The target is an ADF-H domain-containing protein from Dyadobacter.

Target sequence: MKTSSTSPTADSITRIGKFLNAEGQVHAVLSYNGSKNYLLMKWIGYSTDSEIIVALESMKKWSQSQGKARKLRFHVHDTKEVEGSWAGAMDYICNDFFPECHQAGLSCNISIISPDFFSKMASVTLFNQHGATVPTVLVNTLREAESFIAERQAKEA

Starting binder: NELINNIQKKLLLKMEEAREKKFTKKQKEKVVDKIDEIEKKYGEEFEELTGSSLKEFKREFRKVR

Predicted starting complex, target first:
């Protein structure tokens, strides 16, 4: 009987960049999901303000070039392994990163929230930013982020 | 609402400073005293708008190493 099934084929993922802290440890990984058309930044451990901005500059540049060509509309930030917050980068995110990514087509920022109290609080701060060029939504898992993206893409099709 | 968001951001920046500079227990308690002042004025509004209380923030802040 041939009813045994394998798992679905894995998504087409492109590793764009890996970002090291001053101690040489990976603190962020940037990838693109070609099957679902979103950028993913996974944050790991502690990042300084300058390290966050360097990683976000790379994400912004990809969003402005390759993302624009692909009609990229979604960013996902996985913060489940973060220790600490983004507060020192908040002005950059709101005044530079989001406006410029929005001009390239970004419509929504999705944050997978951390169990870390301070990281969750930073995500709530972004969520509560009224008048933001790019709204932030909060989810608990990557699967929830992907479901949100699929639902939004289907409504606009 | 903008005032509460600014308070929230300033508290997060102080937590980041405390971790980076490895605040002593005495240094953290000075910060907690200032948060007590904020709590007297804005405690209910802060909790309603952020989903977290300043009491909870103080407990977590004391744990920062």
């Amino acid at each position: 009987m041939k009813t045994s099934s394998t798992s679905p084929t894995a998504d087409s993922i492109t590793r764009i960049g890996k970002f090291l802290n001053a101690e040489g440890q990976v603190h962020a990984v940037l990838s693109y999901n070609g099957s679902k058309n979103y950028l993913l930044m996974k944050w790991i451990g502690y990042s300084t303000d300058s390290e966050i901005i360097v990683a976000l500059e790379s994400m912004k540049k990809w969003s402005q070039s390759q993302g624009k060509a692909r009609k990229l509309r979604f960013h996902v930030h996985d913060t489940k392994e973060v220790e600490g917050s983004w507060a020192g980068a908040m002005d950059y995110i709101c005044n530079d990163f989001f406006p410029e990514c929005h001009q390239a087509g970004l419509s929504c920022n999705i944050s997978i929230i951390s169990p870390d109290f301070f990281s969750k609080m930073a995500s709530v701060t972004l969520f509560n930013q009224h008048g933001a060029t790019v709204p932030t939504v909060l989810v608990n898992t990557l699967r929830e982020a992907e479901s949100f993206i699929a639902e939004r893409q289907a409504k606009e099709a | 609402n903008e005032l509460i968001n600014n308070i929230q951001k300033k508290l997060l920046l102080k937590m980041e400073e405390a971790r980076e500079k490895k605040f002593t227990k005495k240094q953290k308690e000075k910060v907690v005293d200032k948060i007590d002042e904020i709590e007297k004025k804005y405690g209910e509004e802060f909790e309603e708008l952020t989903g977290s209380s300043l009491k909870e923030f103080k407990r977590e802040f004391r744990k920062v190493r």

Every structure and effect described here comes from comparing computed models, and none has been measured.

## Candidate 1: L12R/L13Y

The binder's L12 rests against target A87, F118, M121 and A122, and its neighbor L13 against A87. What happens with L12R/L13Y?

Prediction: Binding is greatly impaired, and the model finds no reliable placement for the binder. A charged arginine probably suits this nonpolar patch poorly, though the tyrosine may share the blame.

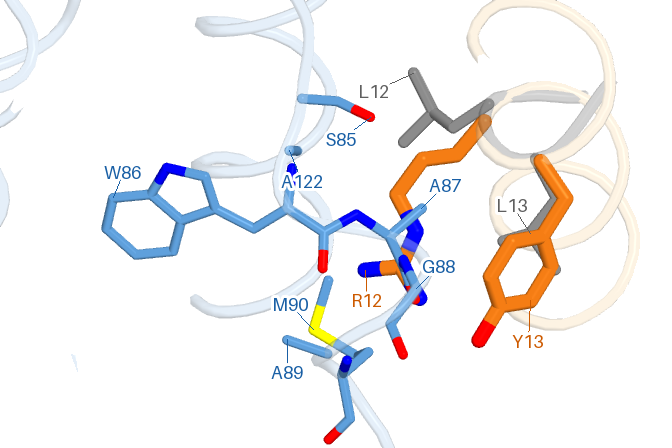
L12R/L13Y laid onto the earlier pose near target A87, M90 and A122, with old side chains gray, new ones orange and target residues blue. Throughout, dashed lines are the polar contacts of just the one model drawn; only those that persist from model to model count as bonds in the text.

## Candidate 2: E16S

Binder E16 hydrogen-bonds to target S85 and the backbone of A87, and lies near the like-charged D49. How does E16S fare?

Prediction: The change is harmless but brings no gain. Serine only grazes target S85, so relief from repulsion may offset the lost hydrogen bonds.

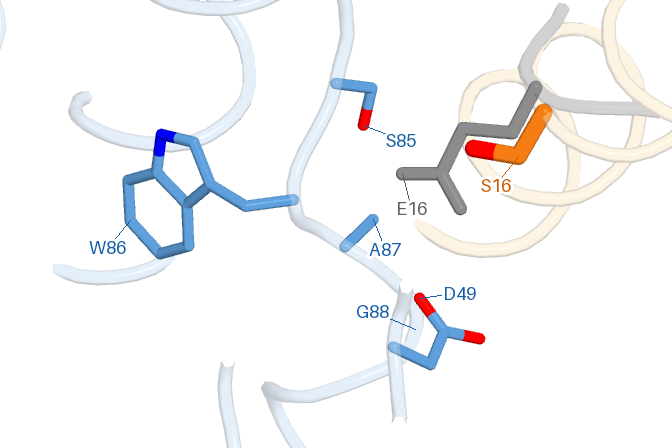
E16S beside target D49, S85 and A87.

## Candidate 3: E16A/V64T

Besides E16's bonds to target S85 and A87, the binder has V64 leaning on target F118. What does E16A/V64T do?

Prediction: Affinity falls sharply, with no dependable binding arrangement. Alanine has no side-chain hydrogen bonding, and threonine brings a hydroxyl toward an aromatic ring. Either could be responsible.

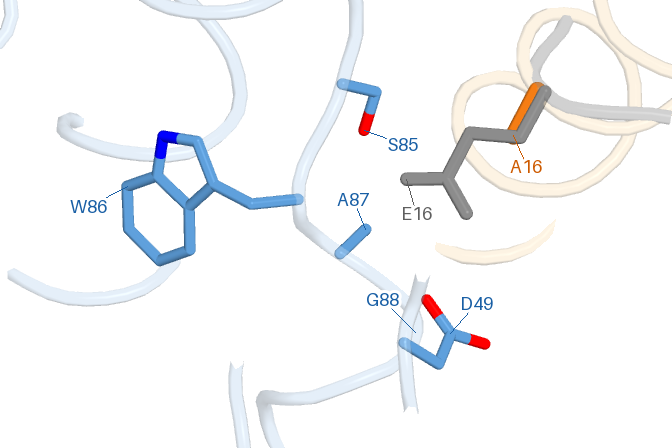
E16A beside target D49, S85 and A87.

## Candidate 4: L49P/E60L

Binder L49, in the second helix, makes a backbone hydrogen bond to target N128, while E60 lies against target F117 and F118. What follows from L49P/E60L?

Prediction: The calculation strongly disfavors the pair and cannot place the binder with confidence. Proline may distort the helix, but its effect is not separated from the leucine's.

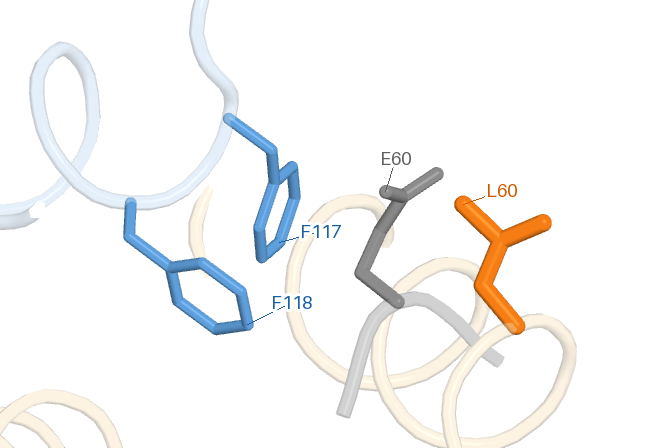
E60L laid onto the earlier pose near target F117 and F118.

## Candidate 5: K9Y/E16Q

Binder K9 forms a salt bridge with target D91, and E16 sits by target D49, S85 and A87. How does K9Y/E16Q compare?

Prediction: Affinity rises, and this becomes the running best. Y9 gives up the salt bridge to lie against target A87 and M90. Q16 hydrogen-bonds to target D49, S85 and the backbones of A87 and G88. The neutral amide plausibly turns a repulsion into a bond, although the changes are tested together.

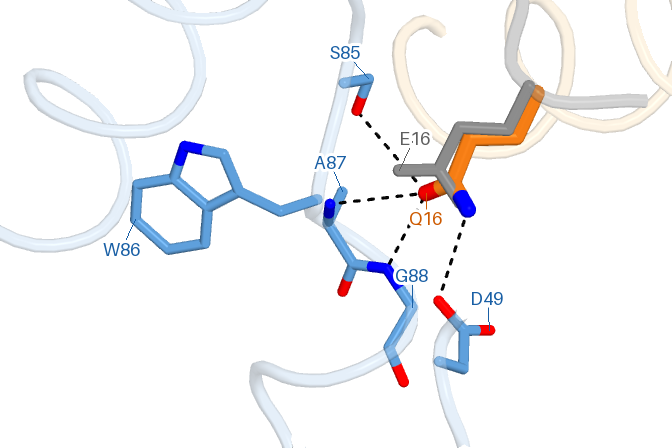
E16Q among target D49, S85, A87 and G88.

## Candidate 6: N5Y/Q16L

In the running best, N5 touches target N128, and Q16 bonds to target D49 and the loop from S85 to G88. What about N5Y/Q16L?

Prediction: The pair is very harmful, leaving no trustworthy model of the complex. Leucine cannot make glutamine's side-chain hydrogen bonds, and tyrosine may be too bulky at position 5.

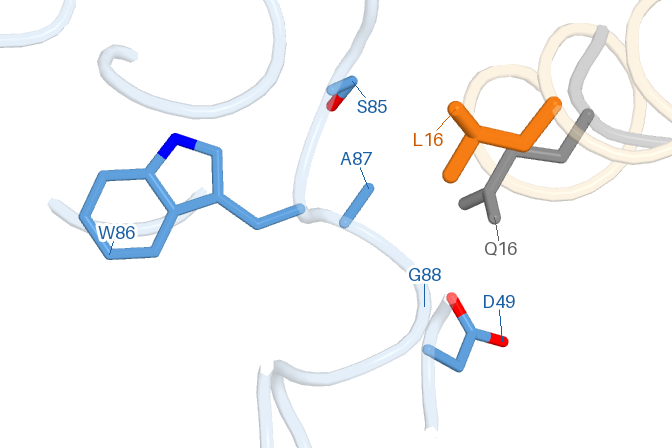
Q16L beside target D49, S85 and G88.

## Candidate 7: M15Q/L49N

Binder M15 contacts target F118, while L49 only brushes target N128. What is the effect of M15Q/L49N?

Prediction: Binding improves, and both changes enter the running best. Q15 keeps the F118 contact and adds a hydrogen bond to the backbone of target S85, while N49 has no lasting contact in this model. Binder R19 also gains a salt bridge to target E83. The added polar bonds may explain the gain, but neither change is isolated.

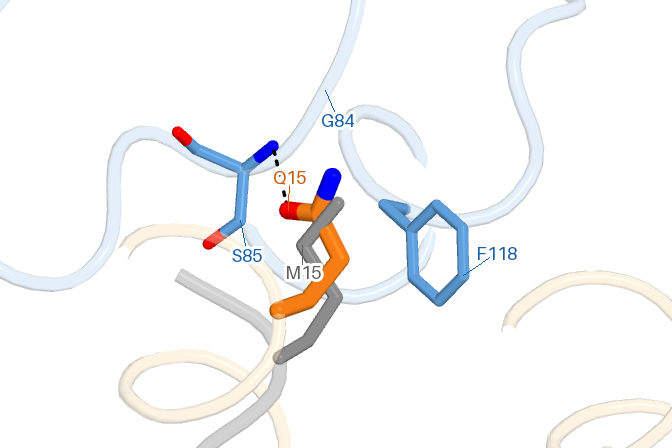
M15Q near target S85 and F118.

## Candidate 8: Q8F/Q16N

Binder Q8 lies against target M121 and T125, hydrogen-bonding to the latter. Q16 bonds to target D49 and the backbones of S85, A87 and G88. Where does Q8F/Q16N lead?

Prediction: Affinity drops steeply. F8 reaches target M121, V124 and T125, but the shorter N16 keeps only the D49 bond, and binder L12 loses touch with target F118. The ring may displace the helix, the amide may fall short of the loop, or both.

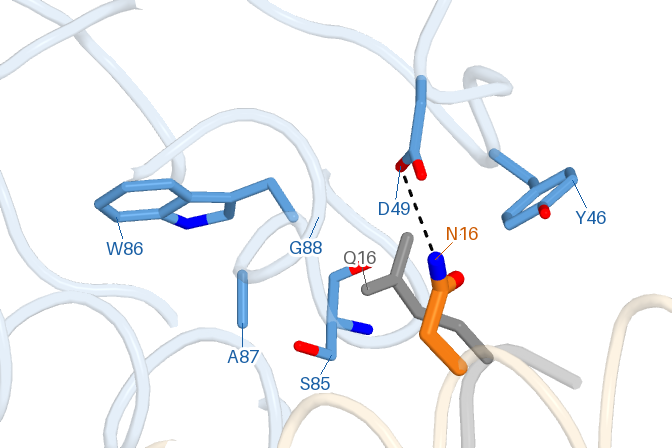
Q16N near target D49, S85, A87 and G88.

## Candidate 9: Q8L

The running best still has Q8, touching target M121 and hydrogen-bonded to T125. What does Q8L do?

Prediction: The calculation strongly favors it, making it the running best. L8 nestles against target M121, V124 and T125, and binder N5 gains a hydrogen bond to the T125 backbone. Fitting this largely nonpolar surface seems to be worth more than glutamine's hydrogen bond.

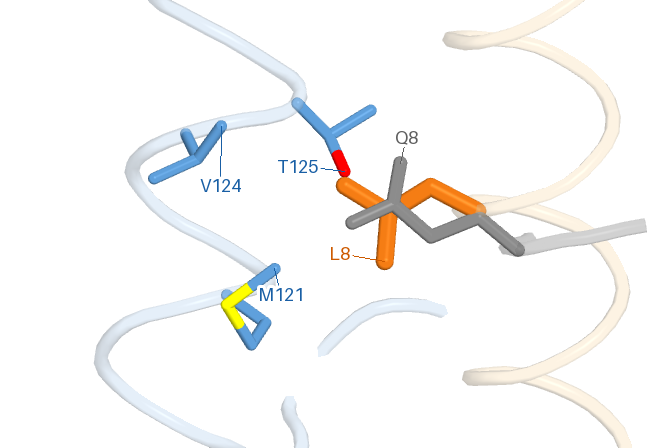
Q8L against target M121, V124 and T125.

## Candidate 10: L8V

Binder L8 now spans target M121, V124 and T125. How does L8V compare?

Prediction: The change is expected to hurt. Valine reaches only M121, and binder N5 loses its hold on T125. The side chain is probably too short to cover the patch.

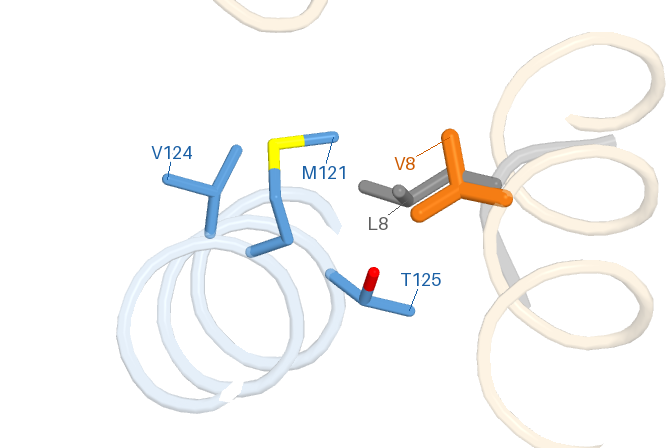
L8V near target M121, V124 and T125.

## Candidate 11: L12Y

Binder L12 sits among target F118, M121 and A122. What happens with L12Y?

Prediction: Affinity falls a long way, and the binder's placement becomes uncertain. The site likely has too little room for tyrosine and may not accommodate its hydroxyl.

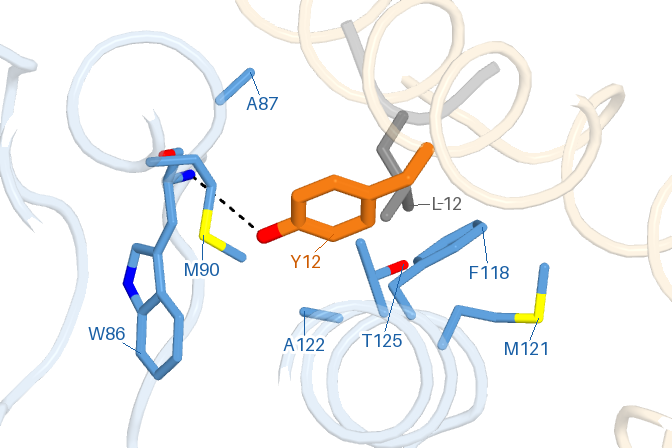
L12Y near target F118, M121 and A122.

## Candidate 12: Y9L

Binder Y9 lies over target A87 and M90. What does Y9L bring?

Prediction: Affinity is essentially unchanged, so Y9 stays. Leucine touches the same residues, suggesting that the ring is dispensable.

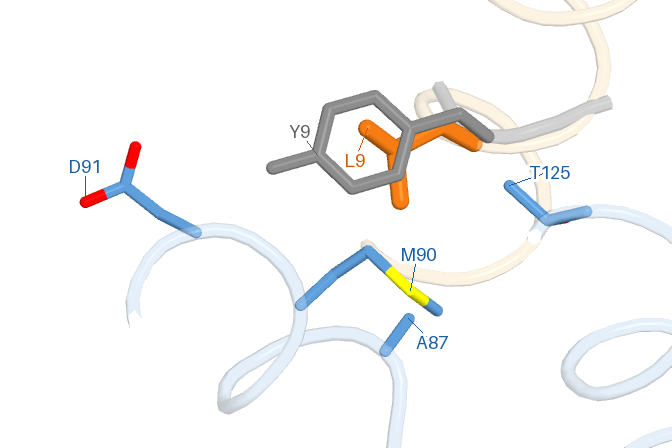
Y9L beside target A87 and M90.

## Candidate 13: L8F/Y9L

Binder L8 covers target M121, V124 and T125, and Y9 covers A87 and M90. How does L8F/Y9L fare?

Prediction: The pair is expected to hurt badly. F8 keeps leucine's partners, but L9 scarcely reaches its own, and binder N5 loses target T125 and N128. Since Y9L alone is harmless, phenylalanine is the likely cause, perhaps propping the helix away from the target.

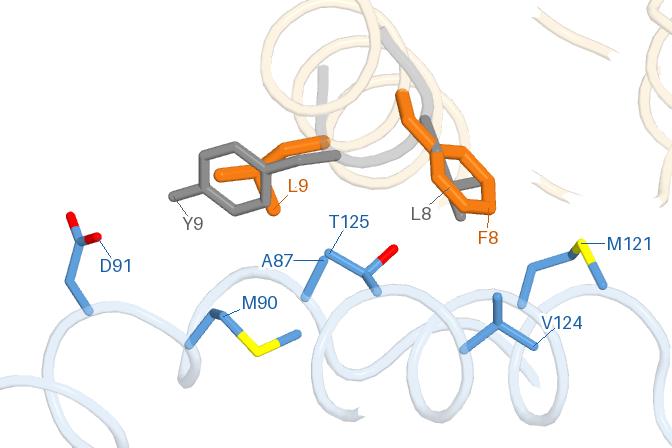
L8F/Y9L near target A87, M90, M121, V124 and T125.

## Candidate 14: Y9K

The running best keeps Y9 against target A87 and M90. What follows from Y9K, which restores the starting residue?

Prediction: The calculation has no real preference, and Y9 remains. Lysine touches target M90 without regaining the D91 salt bridge. This tolerance hints that E16Q drove the gain in candidate 5, although the surrounding sequence has since changed.

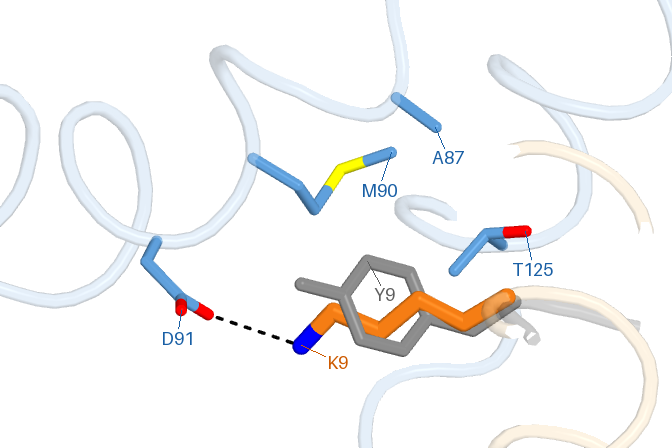
Y9K near target A87, M90 and D91.

## Candidate 15: L12F/R19E

Binder L12 contacts target F118, M121 and A122, while R19 rests on target Y46. What does L12F/R19E do?

Prediction: Binding is severely impaired, and no convincing complex emerges. Phenylalanine may crowd the site as tyrosine seems to, while glutamate may be repelled by target E83. Their effects cannot be separated.

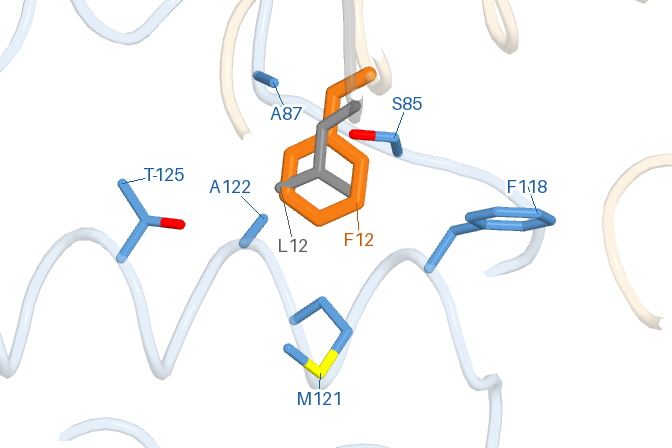
L12F near target F118, M121 and A122.

## Candidate 16: N1S

N1, at the binder's tip, makes only glancing contact with target H130. What about N1S?

Prediction: The change is neutral and is not kept. Serine makes no persistent contact, suggesting that this end contributes little.

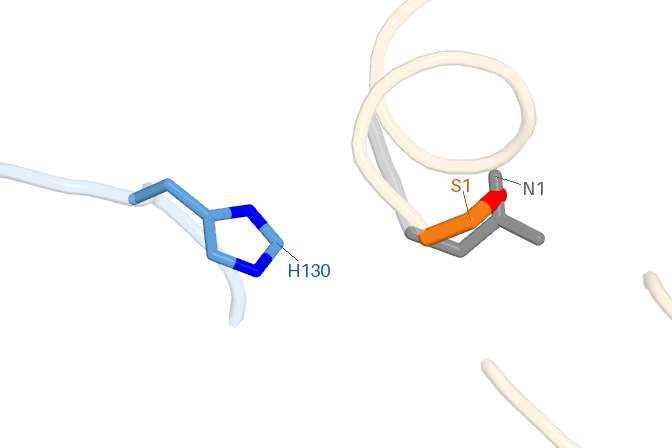
N1S near target H130.

## What this target wants

The best design overall is candidate 9, which carries Q8L/K9Y/M15Q/E16Q/L49N and is predicted to bind far better than the start.

Final binder: NELINNILYKLLLKQQEAREKKFTKKQKEKVVDKIDEIEKKYGEEFEENTGSSLKEFKREFRKVR

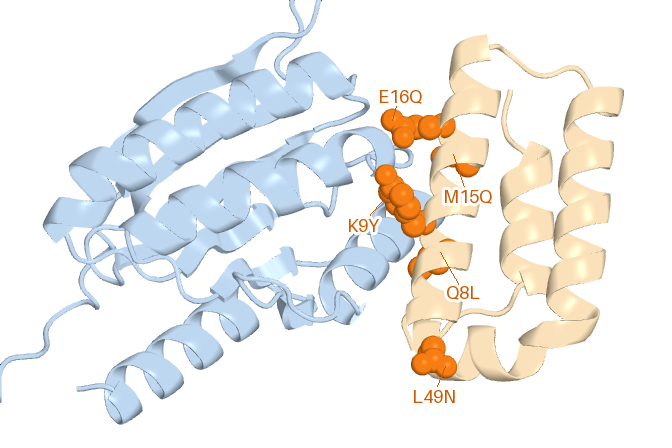
The final complex, with the target pale blue, the binder pale orange and side chains that differ from the start as orange spheres.

The predictions favor leucines at binder positions 8 and 12, facing the target helix that bears F118, M121, A122, V124 and T125. Size appears to matter: at position 8, valine seems too small and phenylalanine too large. At position 12, tyrosine is disfavored, as are pairs containing phenylalanine or arginine.

Toward target D49 and the S85 loop, the favored designs carry glutamines at binder positions 15 and 16, offering hydrogen bonds without negative charge. Serine can replace the original E16 without gain, while alanine, leucine and asparagine there appear only in disfavored pairs.

Binder position 9 tolerates tyrosine, leucine or lysine, and position 1 seems to matter little. Binder N5, R19 and the F57, E60 and V64 cluster against target F117 and F118 support the modelled interface, though none is tested alone. The predictions favor keeping them, and avoiding proline in the second helix and bulky rings at positions 8 and 12.